Target, a DUF4136 domain-containing protein from Gemmatimonadota: MRLPPLLLACALTACASSGKTAAAVSERGTVTPGSGFAPATFVRTTADAPAMRSIDVRDGLSRQTAMRSLTDVLSQRYVVDVVDPRAGFAMTTWHASLMREGVPDPRYRTRFVARFVNDWRALQVRSEARFARGEEPDVGYDSAQLDSVANELRTKLGKKP

Starting design, a 76-residue helical minibinder: MSRLERAFEEFRRRPVFLYMMRWAAEFPGDEAHRRDIRRYVRDLYGLSDEEAQRLLERALEYYAENRAALEARYAR

Modelled complex:
């Protein structure tokens, strides 16, 4: 039998299990905002949780070498936009840090801001993150990126135990 | 325009300005940070220590008065 009633029931079952979601998205022509959740590593800065890590800089490091080490680490993942060697400051461009199905999601953008402080005895590195849900983006930081970059900076220019 | 006001106008245009002011506002007890700012503007603009202190105070007042606009500009 080429078109049995049972085949029609199976098609309805498939539509009930998964086809409704796909068909609804297809028929509406847009994906709802809820399908684009921010990454789990995105932390909003509405709490007192710090978006910064502090690294004790090893003795005897020239300011030029310290700046080079900082910008080398940042440039592994980001485009370094601003370097102010006199301030000991570097800042990256905004980067689309979330991949969805192999494509960068432009709604999630992250950057790093870093500065040597306390007469270059410490390095403060801050992750900044934004997630656009509409006209007012959510603001925060990316916890996994901050930990990864801070650990690499500790390796490159931090004091040894 | 005074030397101090010229220095302030140049300082507030530097990319590091917002970061320095935001940090000072978020951590008001961090005197090391405030000293670093004073040294930075002193060295950059040829100011005395007293002038650098006044510039810092002017900059913090400006940030407090304009926080929402400044944060919106740099948050984009």

The target site lies mostly on strands. It offers nonpolar side chains such as Met52, Phe89, Met91, Val113 and Val117 among charged ones such as Asp84, Arg111, Arg115, Arg126 and Glu128. Arg86 and Ala87 sit in a helix, while loops supply Pro50, Trp94, Asn118 and Asp119.

All structures and outcomes here are computed predictions of binding, not measurements. The starting design, which the model cannot place reliably on the target, is the current lead until a variant outranks it.

## Variant 1: A75V

A75V ranks about the same as the starting design and is not kept. It puts a larger, branched side chain near the end of the binder's helix 4, but the placement stays uncertain, so there are no dependable contacts to compare.

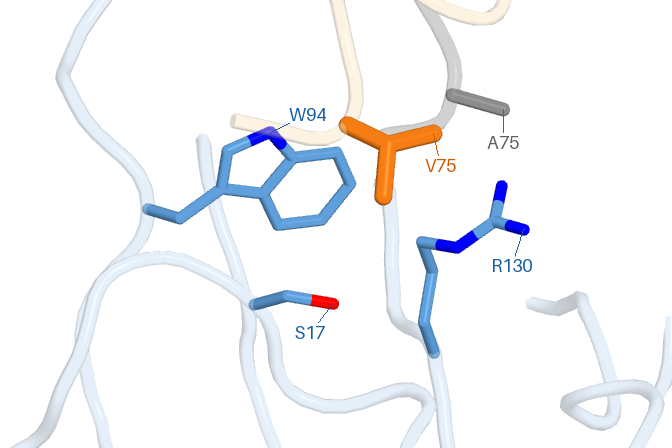
A75V with target Ser17, Trp94 and Arg130, showing the old side chain in gray, the new one in orange and target residues in blue. Only one of the repeated predictions is pictured each time, with dashes for its possible hydrogen bonds; some don't hold up in repeat predictions, and the text doesn't count them.

## Variant 2: V16I/L44V

With V16I/L44V, the design ranks worse. The edits lengthen a nonpolar side chain in binder helix 2 and shorten one in helix 3. Neither design docks convincingly, leaving the cause open.

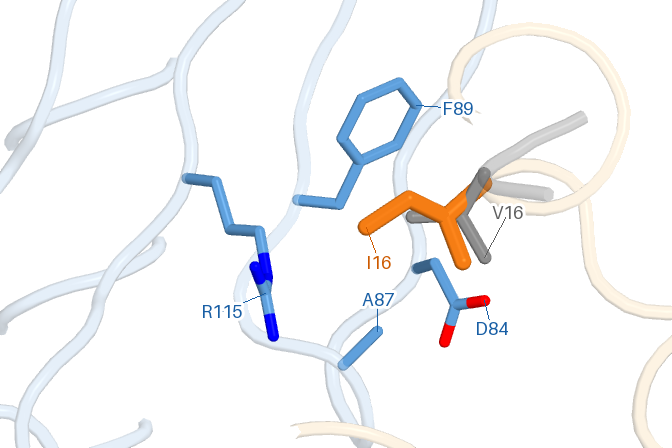
V16I beside target Asp84, Ala87, Phe89 and Arg115.

## Variant 3: V16Y/R35Y

V16Y/R35Y also ranks worse than the start. Binder helices 2 and 3 each gain a bulky aromatic ring, and helix 3 loses a positive charge. Again, there is no trustworthy binding geometry to explain the result.

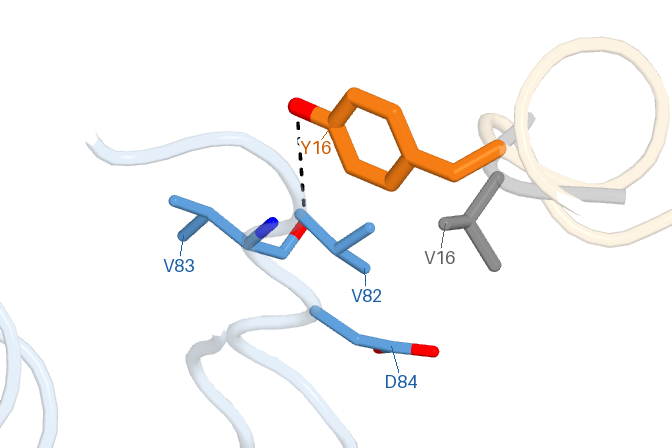
V16Y near target Val82, Val83 and Asp84, with the old binder laid onto the new pose.

## Variant 4: R22K

R22K ranks far better and becomes the current lead. The model now places the binder with confidence, yet Lys22, in helix 2, makes no consistent contact with the target. The edit keeps the positive charge while trading a broad guanidinium group for a small amine. Its benefit may be indirect, since its own contacts do not explain it.

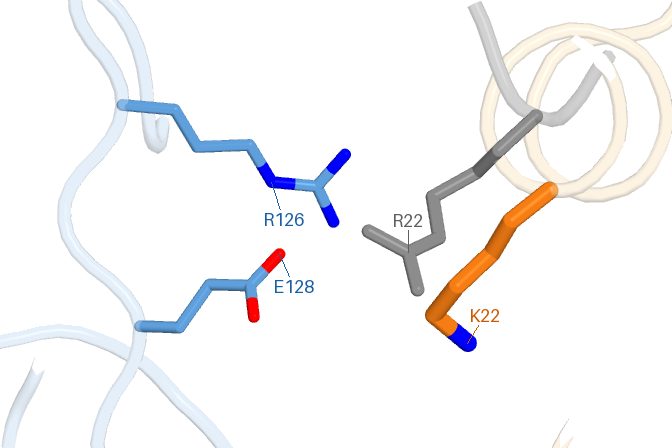
R22K with target Arg126 and Glu128.

## Variant 5: E10A/R39K

The pair E10A/R39K ranks better and is carried forward. Position 10, in binder helix 1, has no lasting target contact as either residue, and Lys39 in helix 3 only grazes target Asp119, as arginine did. Elsewhere, binder Val16 gains packing against target Asp84. That suggests slightly improved seating, though neither edit can take the credit alone.

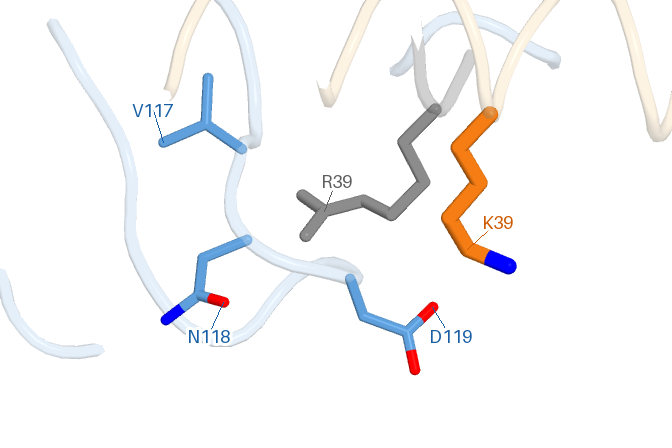
R39K beside target Val117, Asn118 and Asp119.

## Variant 6: V16I/A75R

V16I/A75R ranks far worse than the current lead. Binder Val16 packs against target Asp84, Ala87 and Phe89; isoleucine keeps the latter two but exchanges Asp84 for Arg115. Binder Tyr40 also loses its hydrogen bond to Asp84. Arg75 retains the backbone hydrogen bonds to target Trp94 and Arg130.

New contacts from binder Phe27 to target Ala47, and a salt bridge from binder Lys39 to target Asp119, do not compensate. A poorer fit around Asp84 is plausible, but so is a cost from bringing a positive charge near Arg130.

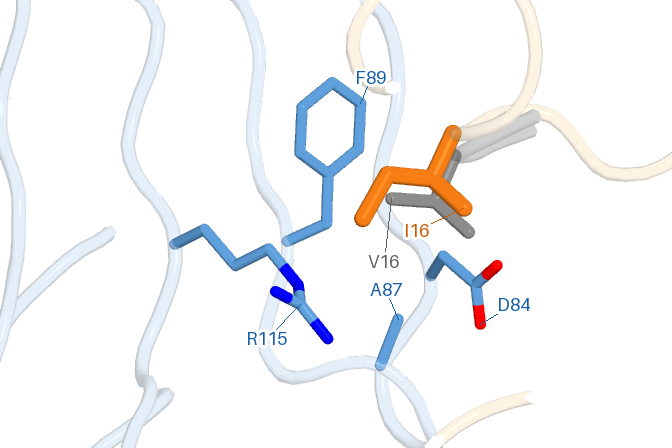
V16I among target Asp84, Ala87, Phe89 and Arg115.

## Variant 7: P15H

On its own, P15H ranks far worse. Binder Pro15, in the loop before helix 2, rests against target Val82 and Asp84, whereas histidine keeps only Val82. Binder Val16 loses Asp84 too, and binder Lys22 comes close to the like charge of target Arg126. Proline's compact, rigid ring probably holds this turn in a shape that fits against Asp84.

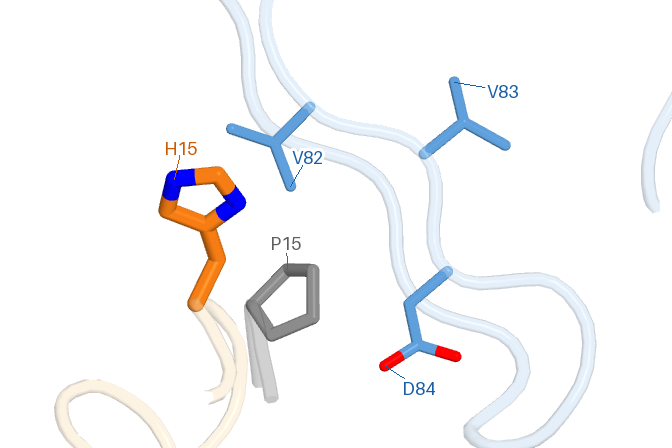
P15H with target Val82, Val83 and Asp84.

## Variant 8: D36T/A75L

The D36T/A75L variant ranks far worse. Asp36, in binder helix 3, forms a salt bridge with target Arg115, while neutral threonine merely packs against it. Leu75 preserves the backbone hydrogen bonds to target Trp94 and Arg130. The lost charge pair is the visible suspect, although leucine's bulk may contribute.

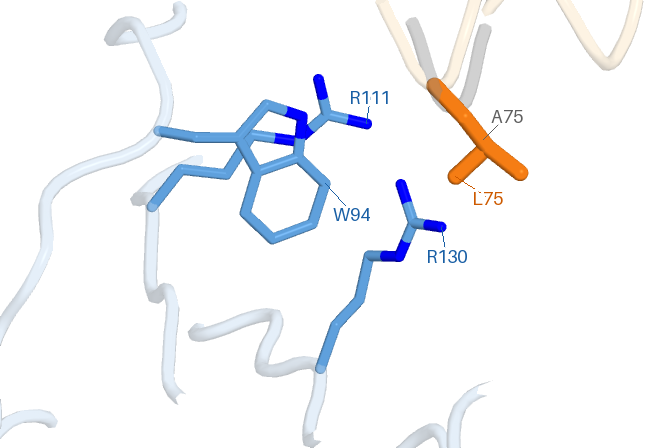
A75L near target Trp94, Arg111 and Arg130.

## Variant 9: E26W/D36N

E26W/D36N ranks far worse, and the binder's placement becomes uncertain. In the current lead, binder Glu26 in helix 2 pairs with target Arg126, and binder Asp36 with target Arg115. Neither tryptophan nor asparagine can form a salt bridge, so removing both acids probably costs the binder its charge match to this arginine-rich surface.

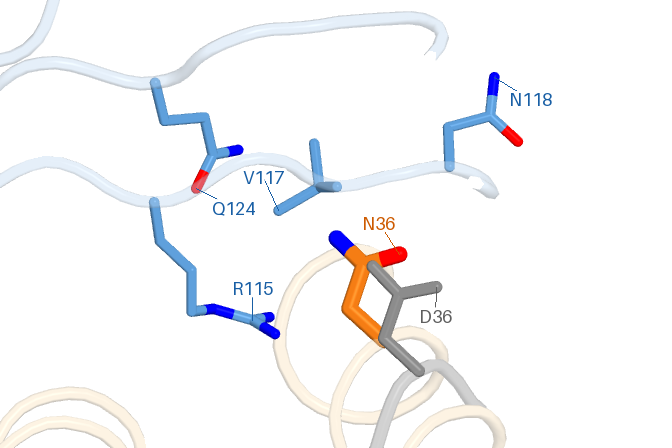
D36N with target Arg115, Val117, Asn118 and Gln124.

## Variant 10: M20Q/Y40Q

M20Q/Y40Q ranks better and takes over as the current lead. In binder helix 2, Met20 only brushes target Arg115, but Gln20 packs against it and forms a hydrogen bond, as suits an amide beside a guanidinium group. In helix 3, Tyr40 gives up a hydrogen bond to target Asp84 and packing on Arg86 and Ala87; Gln40 just skims Ala87 and Arg115. This comparison cannot separate the two edits.

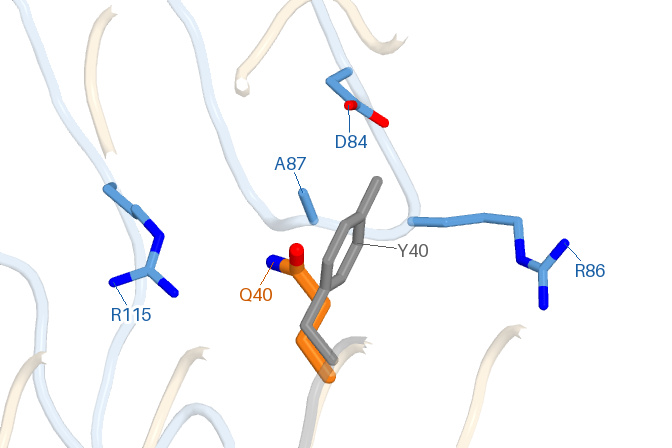
Y40Q with target Asp84, Arg86, Ala87 and Arg115.

## Variant 11: Q40Y

Restoring tyrosine with Q40Y ranks far worse. Binder Tyr40 recovers its hydrogen bond to target Asp84 and its packing on Arg86 and Ala87. However, binder Pro15 moves from Asp84 to target Val82, and binder Val16 loses both its packing and its backbone hydrogen bond to Asp84.

With Gln20 present, glutamine at 40 is therefore favored in its own right. The large ring seems to compete with the turn for Asp84, so a residue can gain contacts at its neighbors' expense.

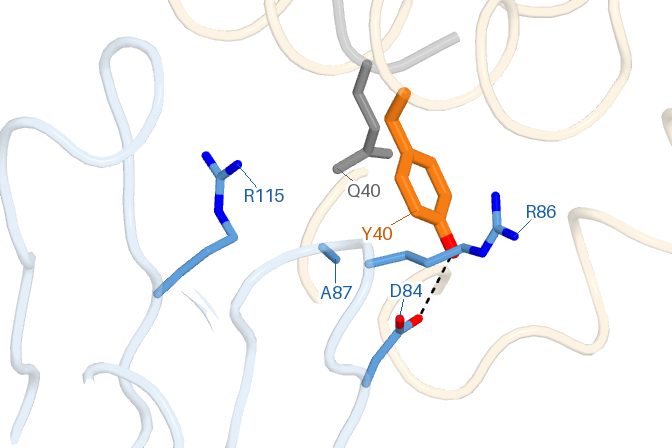
Q40Y beside target Asp84, Arg86, Ala87 and Arg115.

## Variant 12: E26R/F27L

Together, E26R/F27L rank worse. Binder Arg26 loses the salt bridge to target Arg126 and lies against Ala47. In the following binder loop, Leu27 touches target Asp48 where phenylalanine touched Pro50. Binder Trp23 and Tyr74 lose target Met52 and Met91, respectively, while binder Pro15 gains target Val82. Either the charge reversal or the missing ring could unsettle this packing.

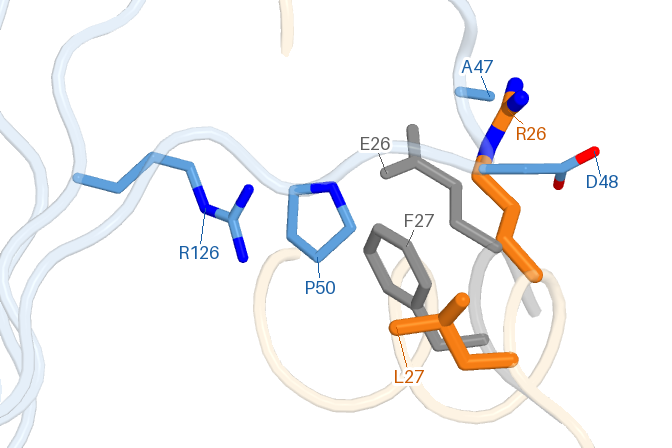
F27L and E26R with target Ala47, Asp48, Pro50 and Arg126.

## Variant 13: Y19H/F27W

Y19H/F27W ranks far worse, and the binder shifts on the target. Tyr19, in binder helix 2, lies across target Phe89, Val113 and Arg115. The smaller histidine no longer reaches Arg115, and binder Gln20 loses its hydrogen bond there. Binder Trp27 keeps target Pro50 and adds Thr46, Ala47 and Asp48. The extra loop contacts apparently cannot offset a looser hold on the strands, and may themselves cause the shift.

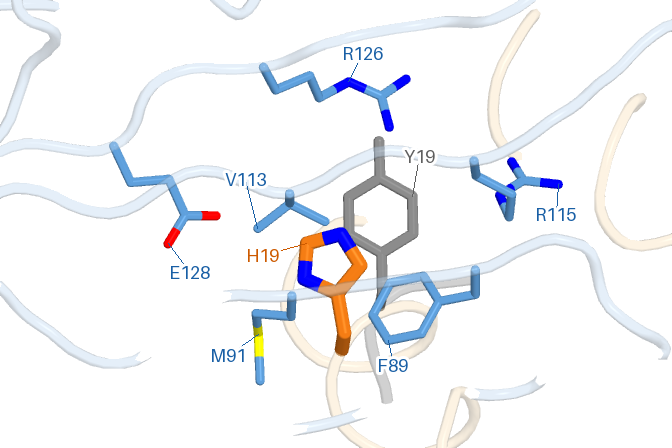
Y19H with target Phe89, Met91, Val113, Arg115, Arg126 and Glu128.

## Variant 14: V16G/F27A

V16G/F27A ranks far worse, with no reliable docking. Binder Val16 loses the side chain that packed on target Asp84, Ala87 and Phe89, and binder Phe27 loses the ring that met Pro50. Stripping two separate nonpolar contacts is a likely cause, and glycine's flexibility may also weaken helix 2.

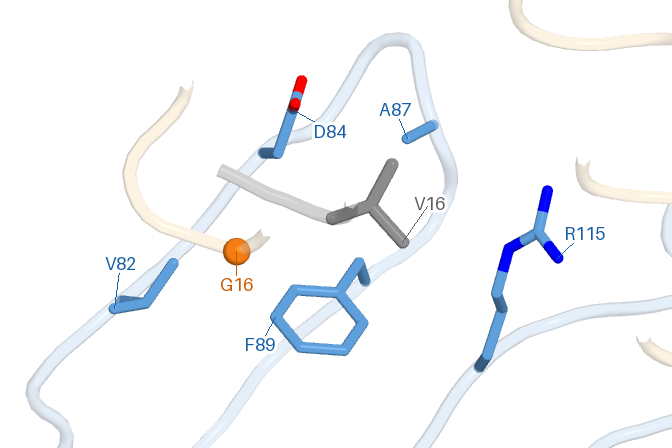
V16G with target Val82, Asp84, Ala87, Phe89 and Arg115.

## Variant 15: I37T

The single edit I37T ranks worse. Ile37, in binder helix 3, has only a glancing contact with target Arg115, and threonine has no steady one. Binder Pro15 gains target Val82, and binder Gln40 gains a hydrogen bond to the backbone of target Ala87. These changes hardly explain the decline; isoleucine may help hold the binder's own helices together.

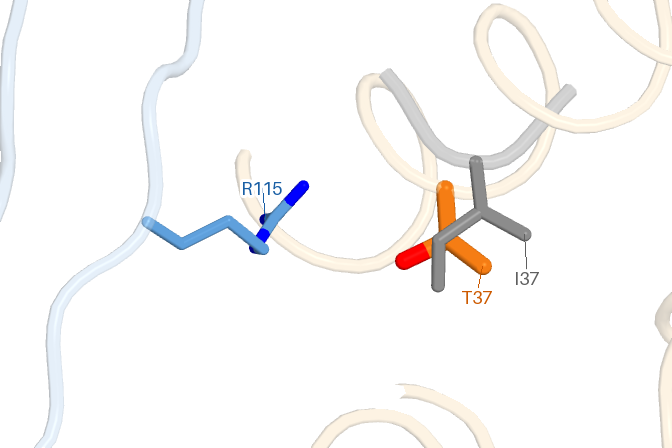
I37T near target Arg115.

## Variant 16: P15R/F27D

With P15R/F27D, the variant ranks far worse. Binder Arg15 forms a salt bridge with target Asp81 and packs on Val82, but abandons Asp84. Binder Val16 loses its hold on Asp84, binder Gln20 its hydrogen bond to Arg115, and binder Asp27 has no stable contact in place of Pro50. Both edits may contribute, but the retreat from Asp84 echoes P15H.

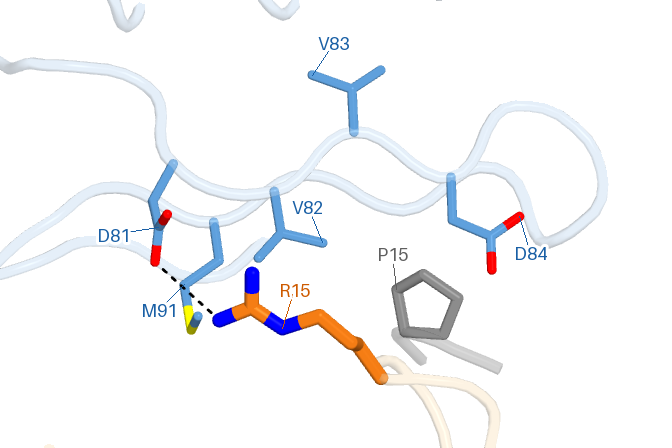
P15R with target Asp81, Val82, Val83, Asp84 and Met91.

## Variant 17: R76D

R76D leaves the ranking essentially level, and the current lead stays. The binder's last residue brushes target Trp94 as arginine, and Trp94 and Arg111 as aspartate. Binder Phe27 also loses target Pro50. Tolerance of a charge reversal suggests that this terminal side chain contributes little, and the Pro50 contact may be dispensable.

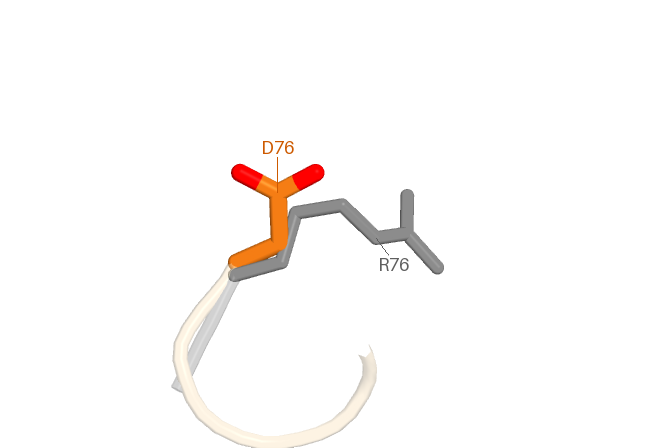
R76D, with no target residue close enough to be drawn.

## Variant 18: R14H/F27D

R14H/F27D ranks far worse, and the model cannot settle on a placement. Arg14, in the binder loop before helix 2, forms a salt bridge with target Asp84 that the shorter, mostly neutral histidine is unlikely to reproduce. Binder Asp27 also replaces the ring on target Pro50 with a charge, so the blame cannot be assigned to position 14 alone.

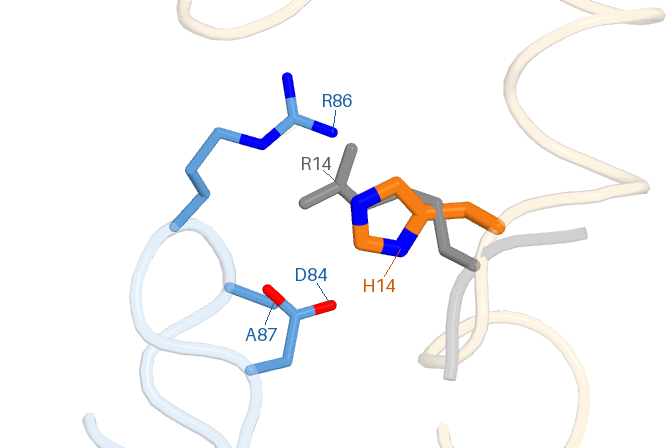
R14H with target Asp84, Arg86 and Ala87.

## Variant 19: Y19M/D36Q

Y19M/D36Q ranks far worse and has no dependable pose. Flexible methionine replaces the binder ring that covers target Phe89, Val113 and Arg115. In the current lead, binder Asp36 packs on target Val117 and hydrogen-bonds to the backbone of Asn118, an arrangement that the longer, neutral glutamine may not fit. Either loss could matter.

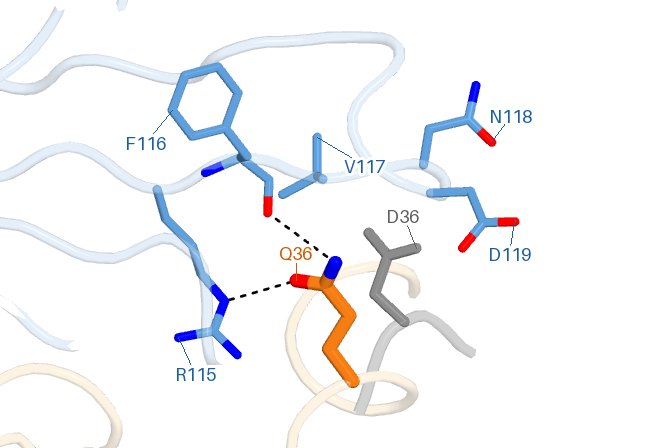
D36Q with target Arg115, Phe116, Val117, Asn118 and Asp119.

## The final design and its interface

The best design overall is variant 10, which carries E10A/M20Q/R22K/R39K/Y40Q. It ranks far better than the start and has a confidently predicted interface.

Final sequence: MSRLERAFEAFRRRPVFLYQMKWAAEFPGDEAHRRDIRKQVRDLYGLSDEEAQRLLERALEYYAENRAALEARYAR

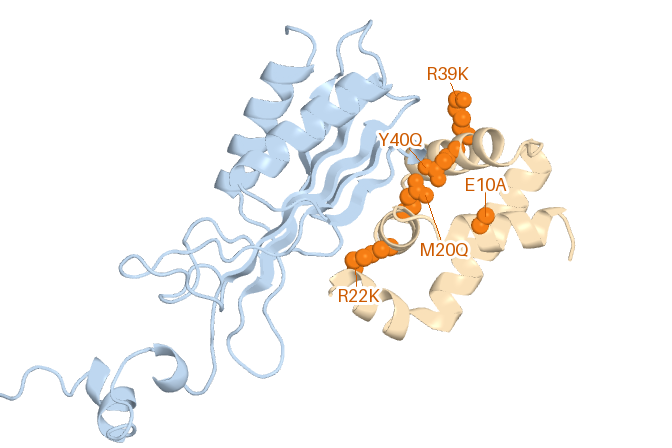
The whole final complex, with the target in pale blue, the binder in pale orange and side chains that differ from the start as orange spheres.

The predictions favor a binder that surrounds target Asp84 with a positive charge at 14, proline at 15 and a compact nonpolar valine at 16. Along helix 2, they favor aromatic Tyr19 over target Phe89 and Val113, the Gln20 amide at target Arg115, and acidic Glu26 opposite target Arg126. Binder Phe27 meets target Pro50, while in helix 3 the short acid Asp36 fits beside target Val117 and Asn118.

The modelled interface also includes binder Trp23 on target Pro50, Met52 and Arg126, and binder Tyr74 on target Met91, Arg111 and Glu128, though neither ring is tested by an edit. Binder Lys39 and Leu44 pack on target Asp119 and Arg86, and the Ala75 backbone hydrogen-bonds to target Trp94.

Single edits give the firmest evidence, favoring Pro15, Lys22, Ile37 and Gln40, even though the last three touch the target lightly or not at all. Preferences at 14, 16, 19, 20, 26, 27 and 36 rest on paired edits and are less certain. The predictions argue against tyrosine at 40 alongside Gln20, against removing the acids at 26 and 36, and against extra contacts gained at the cost of the fit around target Asp84 and Arg115.